Edits to a nanobody against a putative quinol monooxygenase

The target was a putative quinol monooxygenase from Synechococcaceae, possibly one domain of a larger protein. Its site consisted of helical segments and adjoining loops, with nonpolar side chains lying beside polar ones.

Target sequence: MKRLDSCISVYPAFQIKPGREQDIRALLRVIIERAENEPGTEIFSMAYLEDKLFLRESYTDIEGFKAHLQSVGDIIGDFFSMLVLEDLYVIAPASAIDEMNALMKSMNMQAGLYALEGGFAR

Starting nanobody: EVQLVESGGGLVQAGGSLRLSCAASGSISVYDPMRWYRQAPGKQRELVASIFFNGSTKYVDSVKGRFTISRDNAENTLYLQMNSLKPEDTAVYYCWDGNVFNPEIHYWGQGTQVTVSS

Structure prediction before any mutation:
Amino acid sequence: MKRLDSCISVYPAFQIKPGREQDIRALLRVIIERAENEPGTEIFSMAYLEDKLFLRESYTDIEGFKAHLQSVGDIIGDFFSMLVLEDLYVIAPASAIDEMNALMKSMNMQAGLYALEGGFAR
Amino acid sequence: EVQLVESGGGLVQAGGSLRLSCAASGSISVYDPMRWYRQAPGKQRELVASIFFNGSTKYVDSVKGRFTISRDNAENTLYLQMNSLKPEDTAVYYCWDGNVFNPEIHYWGQGTQVTVSS
Repeated sequence: MKRLDSCISVYPAFQIKPGREQDIRALLRVIIERAENEPGTEIFSMAYLEDKLFLRESYTDIEGFKAHLQSVGDIIGDFFSMLVLEDLYVIAPASAIDEMNALMKSMNMQAGLYALEGGFAR
Repeated sequence: EVQLVESGGGLVQAGGSLRLSCAASGSISVYDPMRWYRQAPGKQRELVASIFFNGSTKYVDSVKGRFTISRDNAENTLYLQMNSLKPEDTAVYYCWDGNVFNPEIHYWGQGTQVTVSS
């Protein structure tokens, strides 16, 4: 049975700072362990290309995303200290775009924010 | 930009209590990590306590159990409750605001003097 896609999806792309590759891997193991225990986190994947890191994250709704931020709030600063954010893309349902934009602004973040047109999940 | 203004310092006898406040304004975010530092005469500025936006806190060993850091996001105010004060706690106390997504960005307050007499 197919489920209509309604997730908040977040795709940050990073350059890893020189010499911090092993520190990033260690911290991501902690982050993914916490994320795995978050009921509102559907997907959390990390992918590498040389010294670049790409994350694929999906949350049931904006409350799921906020819960993830709370879950890692004590270590997310350390995470960003070892990276340079190059691009940030967000997909959200049309009904969540305004709230998601307000949230990004409250975090002093800019993103390419796209309204979800359609899709499914199994 | 963030502006930070500390208050609540003063003279207090050993064993006493003080509550420091730090009013934040400007481009402050509830997601910012915030800290208290202190600098005693002739010494380097040292970290006293940190608070993260998820409520987690950290303290230097010398103040654990005596000092409590807290924040009020509605008022954009950081606090340091200092109990069981000792003469060794005498210092200028500084508020600090960071940026979780750009850690090279941070701001300092002007400091407030705490003097603990025996």

Numbering runs sequentially along each chain, not by an antibody scheme. All structures and effects on binding were computed, and none was measured.

The nanobody's binding loops, CDR1, CDR2 and CDR3, lay across target residues Leu69 to Ser81 and Leu103 to Met109. Each mutant was made from, and compared with, the best design so far, called the parent sequence. Edited residues are always the nanobody's, and the residues they touch are the target's.

The first mutant had glutamine in place of Ser29 in CDR1 and arginine in place of Asn54 in CDR2. Ser29 had hydrogen-bonded to the backbone of target Ser106, and Asn54 to Asp74 and the Gln70 backbone. In silico, the pair lowered affinity sharply. No reliable pose emerged, though longer side chains may have been unable to keep these close-range bonds.

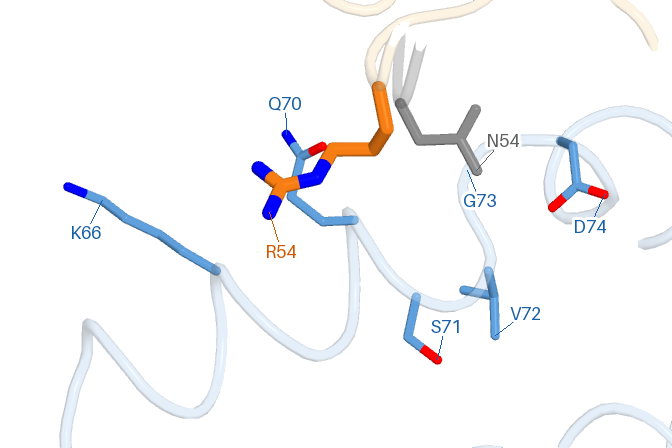
Arginine in place of Asn54, overlaid on the earlier pose near target Gln70, Gly73 and Asp74, with the old side chain gray, the new one orange and target residues blue. Each close-up shows one of several predicted models, with close polar atoms joined by dashes; the text counts only contacts that most of the models share.

The next mutant had valine in place of Ser29 and tryptophan in place of Pro103, a CDR3 residue that had rested on target Phe80 and Ser81. The predicted change in binding was a large decrease. The complex could not be modelled with confidence, so the lost hydroxyl and the added bulk both remained possible causes.

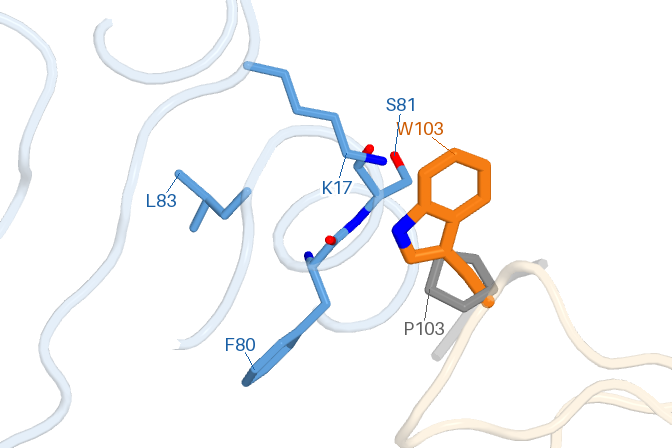
Tryptophan in place of Pro103, overlaid on the earlier pose near target Phe80 and Ser81.

Glutamate in place of Ser27, which had no steady contact, was combined with threonine in place of Ser29, the partner of the Ser106 backbone. These edits had essentially no effect on predicted binding and were not kept. Glu27 also stayed clear of the target, while Thr29 lay against Ser106 without the hydrogen bond, suggesting that this bond was dispensable.

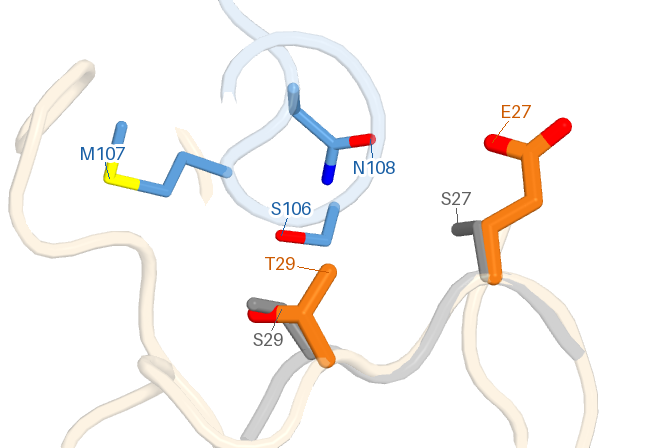
Glutamate in place of Ser27 and threonine in place of Ser29, with target Ser106, Met107 and Asn108.

Leucine was tried in place of both Tyr31 and Pro103. The CDR1 tyrosine had covered target Leu103, Ser106 and Met107, and the proline had met Phe80 and Ser81. Binding dropped, according to the model. Leu31 reached only Met107, and the nanobody's Leu103 moved to Gly77. Ser27 and Ser29 found new hydrogen bonds, but the nanobody's Phe101 lost Ile76 and Met107, so thinner nonpolar packing may have outweighed the polar gains.

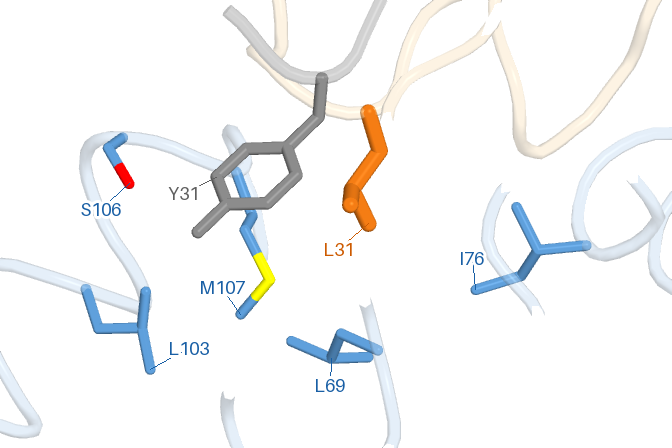
Leucine in place of Tyr31, with target Leu103, Ser106 and Met107.

In CDR2, tryptophan went in place of Phe52, which had leaned on target Asp74, and tyrosine in place of Phe53, which had spanned Leu69, Gln70, Gly73 and Ile76. The upshot was that predicted binding deteriorated. Trp52 added contact with Gly73, and Tyr53 hydrogen-bonded to the Leu69 backbone, but it left Gln70 and the nanobody's Val100 left Ile76. The new bond perhaps failed to repay the cost of taking a hydroxyl out of water.

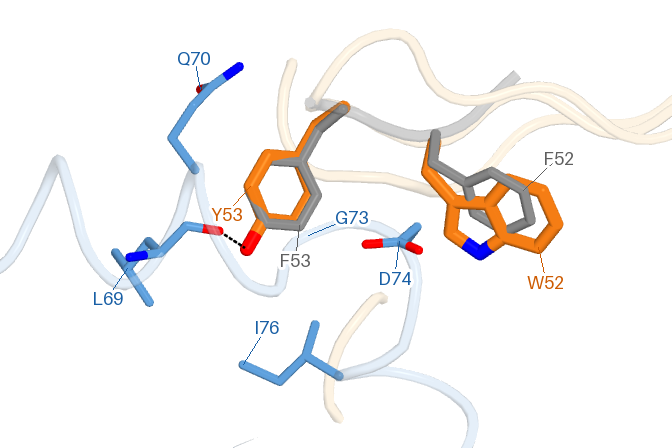
Tryptophan in place of Phe52 and tyrosine in place of Phe53, with target Leu69, Gln70, Gly73 and Asp74.

Another mutant carried arginine in place of Phe52, beside target Asp74, and tyrosine in place of Phe101, whose ring had sat among Ile76, Phe80, Met107 and Met109. It was judged probably far looser than the parent sequence. Its pose was uncertain, leaving no evidence of a salt bridge to Asp74, and the hydroxyl may have suited the greasy surroundings of position 101 poorly.

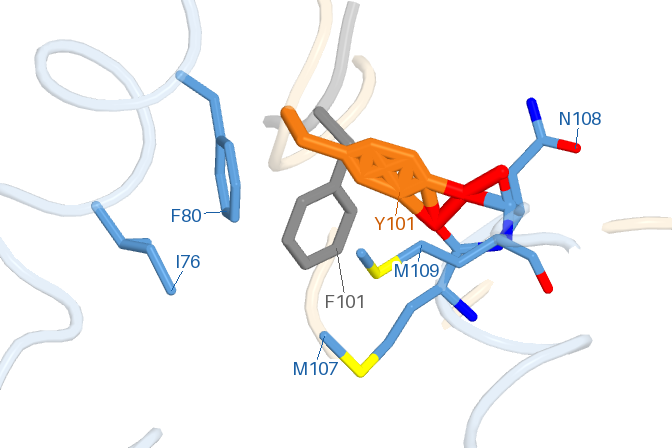
Tyrosine in place of Phe101, with target Ile76, Phe80, Met107 and Met109.

Glutamate in place of Val30, a CDR1 residue without steady contact, came with tyrosine in place of Pro103, the neighbor of target Phe80 and Ser81. The calculation indicated that affinity should rise, and this mutant became the parent sequence. Glu30 made no lasting contact, Tyr103 settled on Gly77, and the nanobody's Val100 lost Ile76. Glycine leaves a helix backbone exposed to a flat ring, which may have helped, although neither edit was tested alone.

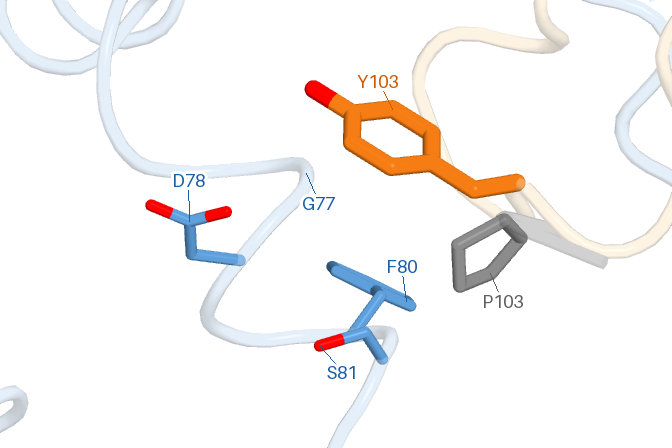
Tyrosine in place of Pro103, with target Gly77, Asp78, Phe80 and Ser81.

Methionine was then put in place of Tyr31, which now touched target Leu103 and Met107, and serine in place of Phe53, which covered Leu69, Gln70 and Gly73. The computed effect on binding was a steep decrease. No dependable pose was found; removing two aromatic rings plausibly took away too much packing surface.

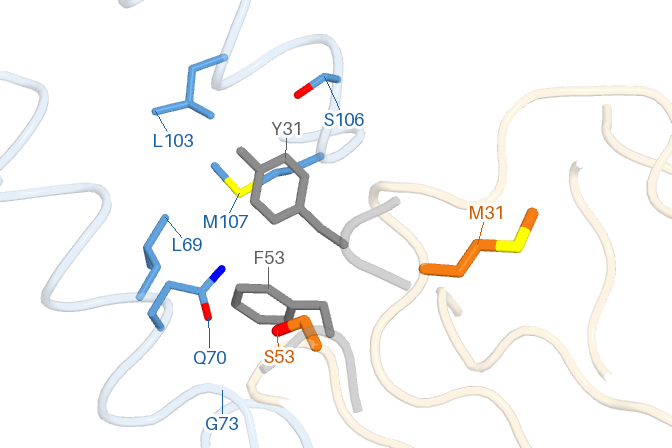
Methionine in place of Tyr31 and serine in place of Phe53, overlaid on the earlier pose near target Leu69, Gln70, Leu103 and Met107.

Tyrosine in place of Ser29, still bonded to the Ser106 backbone, was paired with phenylalanine in place of Val100, a CDR3 residue then against target Met107. The pair greatly weakened predicted binding. The model settled on no clear arrangement, and crowding by either new ring was only a conjecture.

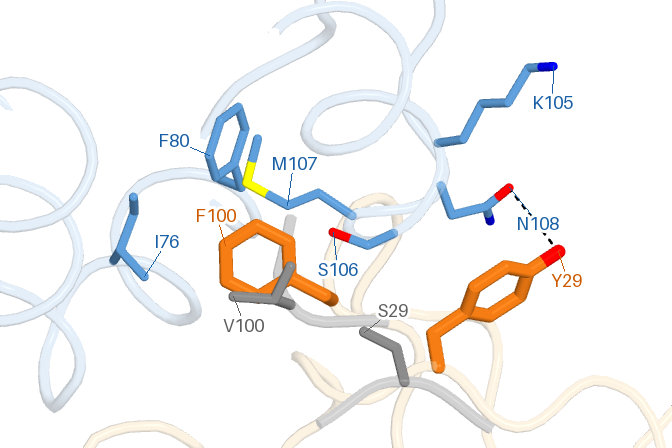
Tyrosine in place of Ser29 and phenylalanine in place of Val100, with target Ile76, Ser106 and Met107.

Glycine in place of Phe101 was tried with asparagine in place of Tyr103. The former ring had met target Ile76, Phe80, Met107 and Met109, the latter Gly77. Modelled binding fell steeply. Gly101 formed a backbone hydrogen bond with Met107, and Asn103 bonded to the backbones of Phe80 and Leu83 while touching Phe80 and Ser81. These bonds apparently could not replace the lost aromatic packing.

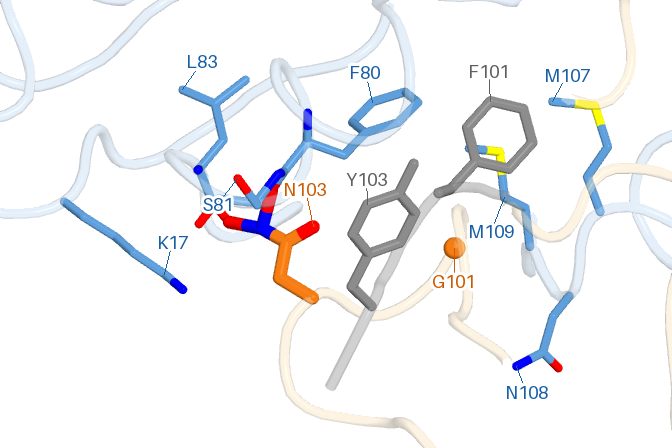
Glycine in place of Phe101 and asparagine in place of Tyr103, with target Phe80, Ser81, Leu83 and Met107.

The following mutant had valine in place of Pro33 in CDR1 and leucine in place of Thr57 in CDR2, where neither original residue steadily touched the target. On balance, predicted binding improved, and both edits passed into the parent sequence. The new side chains made no steady contact either. Elsewhere, Tyr31 gained target Leu69, Val100 regained Ile76, and Asn54 lost its bond to Asp74. Any benefit was presumably indirect, perhaps through the set of the loops.

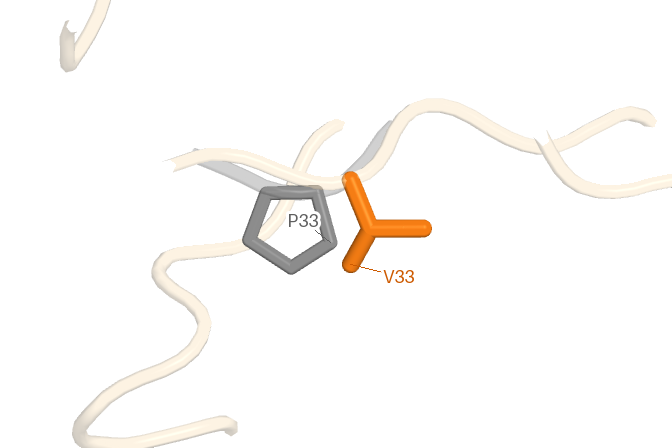
Valine in place of Pro33, with no target residue near enough to be drawn.

Lysine in place of Tyr31 accompanied methionine in place of Phe101. The tyrosine had touched target Leu69, Leu103 and Met107, and the phenylalanine Leu69, Ile76, Phe80, Met107 and Met109. The model marked this mutant as probably much looser than its parent. Lys31 kept only Met107, Met101 lost Leu69, and the nanobody's Val100 lost Ile76. Flexible chains, one of them charged, seemed poor substitutes for rings on this nonpolar surface.

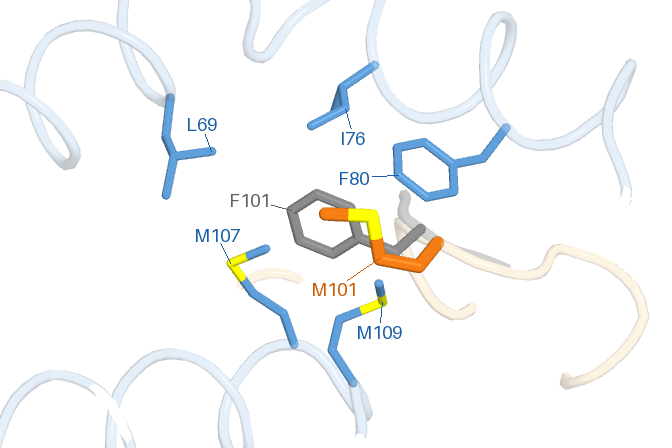
Methionine in place of Phe101, with target Leu69, Ile76, Phe80, Met107 and Met109.

Tyrosine was next placed at both Phe53, which lay on target Leu69, Gln70 and Gly73, and Phe101, which lay in the nonpolar cluster around Phe80. In silico, affinity was much reduced. Tyr53 kept its neighbors and again bonded to the Leu69 backbone, while Tyr101 lost only Leu69. Such small contact changes did not explain the size of the loss, though burying hydroxyl groups may have been costly.

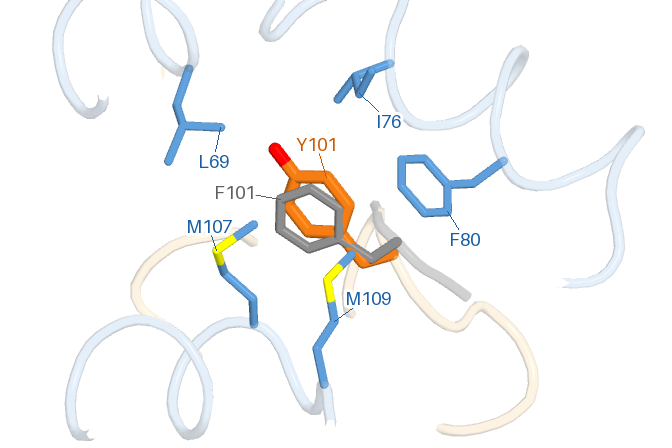
Tyrosine in place of Phe101, with target Leu69, Ile76, Phe80, Met107 and Met109.

Threonine in place of Ser29, the partner of the Ser106 backbone, was combined with glutamate in place of Tyr31, the cover for target Leu69, Leu103 and Met107. The predicted result was a large decrease in binding. Thr29 only grazed Ser106, and Glu31 retained just Met107. Since threonine had been tolerated earlier, the likelier cause was exchanging a ring for a charge beside nonpolar residues.

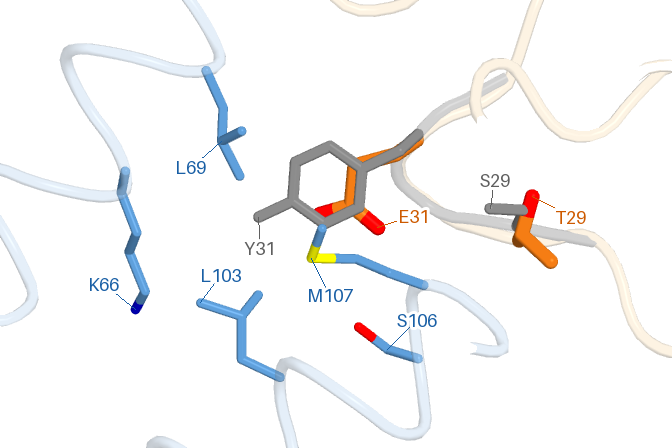
Threonine in place of Ser29 and glutamate in place of Tyr31, with target Leu69, Leu103, Ser106 and Met107.

Tyrosine in place of Phe52 came with tryptophan in place of Asn54. The phenylalanine had rested on target Gly73 and Asp74; the asparagine had touched Gln70 and Gly73 and bonded to the Gln70 backbone. These edits severely weakened computed binding. No trustworthy pose resulted, but tryptophan, like arginine before it, may have been too large to sit so near the helix.

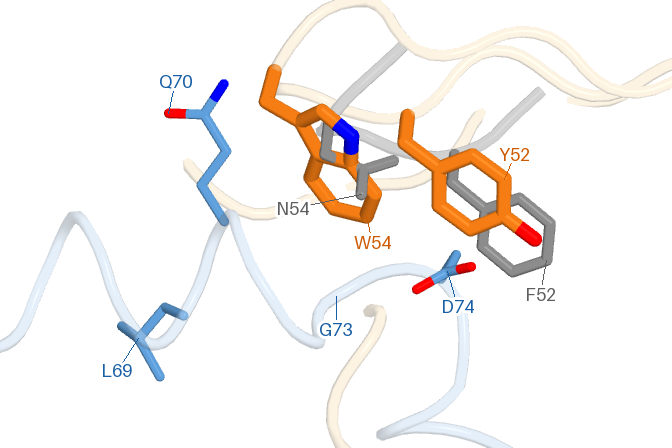
Tyrosine in place of Phe52 and tryptophan in place of Asn54, with target Gln70, Gly73 and Asp74.

Isoleucine was tried in place of Phe53, on target Leu69, Gln70 and Gly73, together with leucine in place of Tyr103, on Gly77. Binding dropped markedly in the model. Ile53 held only Gly73, although the nanobody's Leu103 stayed on Gly77 and Asn54 recovered its bond to Asp74. Nonpolar character alone seemed insufficient, with branched chains covering the helix less well than flat rings.

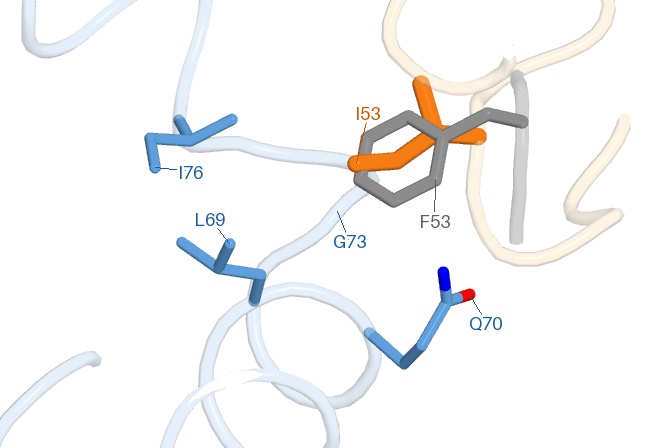
Isoleucine in place of Phe53, with target Leu69, Gln70, Gly73 and Ile76.

In CDR3, phenylalanine went in place of Asn99, which had merely brushed target Met107 and Asn108, and proline in place of Val100, which had met Ile76. The net result was improved predicted binding, and both edits were kept. Phe99 packed against Met107 and Asn108, and Pro100 held Ile76, although Tyr31 lost target Leu69 and Leu103, and Phe101 lost Leu69. The ring probably buried more surface and the proline may have stiffened the loop, but their shares were not separated.

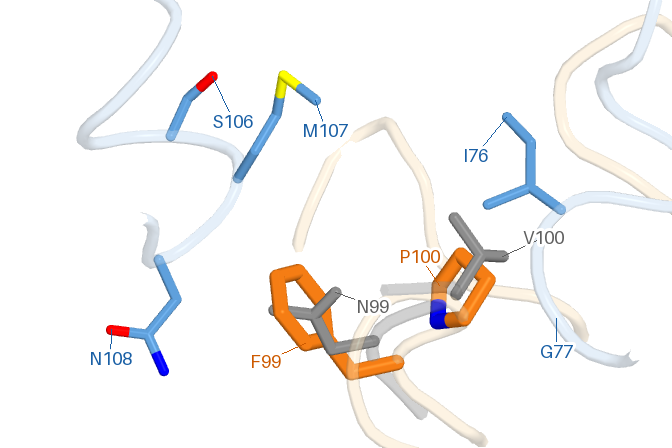
Phenylalanine in place of Asn99 and proline in place of Val100, with target Ile76, Met107 and Asn108.

This mutant was the best design overall, predicted to bind far better than the starting nanobody, with a confidently modelled interface. It carried Glu30, Val33, Leu57, Phe99, Pro100 and Tyr103.

Final nanobody: EVQLVESGGGLVQAGGSLRLSCAASGSISEYDVMRWYRQAPGKQRELVASIFFNGSLKYVDSVKGRFTISRDNAENTLYLQMNSLKPEDTAVYYCWDGFPFNYEIHYWGQGTQVTVSS

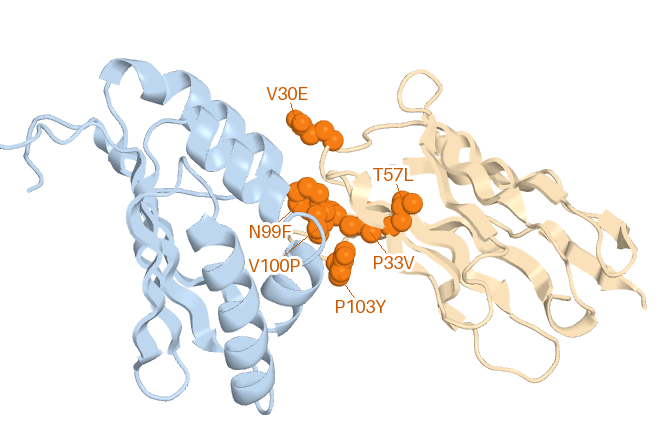
The final complex, with the target pale blue, the nanobody pale orange and side chains that differ from the start as orange spheres.

The predictions favored a binder that laid aromatic rings over this site. Phe101 sat among target Ile76, Phe80, Met107 and Met109, Phe53 spanned Leu69, Gln70, Gly73 and Ile76, and Tyr31 covered Ser106 and Met107. Every mutant that replaced one of these three fared worse, though each carried a second edit. Around them, the favored design kept Phe52 on target Gly73 and Asp74, with small, polar Asn54 bonding to Gln70 and Asp74 and Ser56 resting on Asp74. Its CDR3 added Phe99 against target Met107 and Asn108, compact Pro100 against Ile76, and Tyr103 over Gly77. Edits outside the contact surface also proved worth exploring.

The predictions argued against charged or aliphatic residues at binder position 31, added hydroxyls or loss of the ring at 53 and 101, and bulky residues at 54 and probably 29. Throughout, new hydrogen bonds did not rescue a mutant that had given up aromatic packing.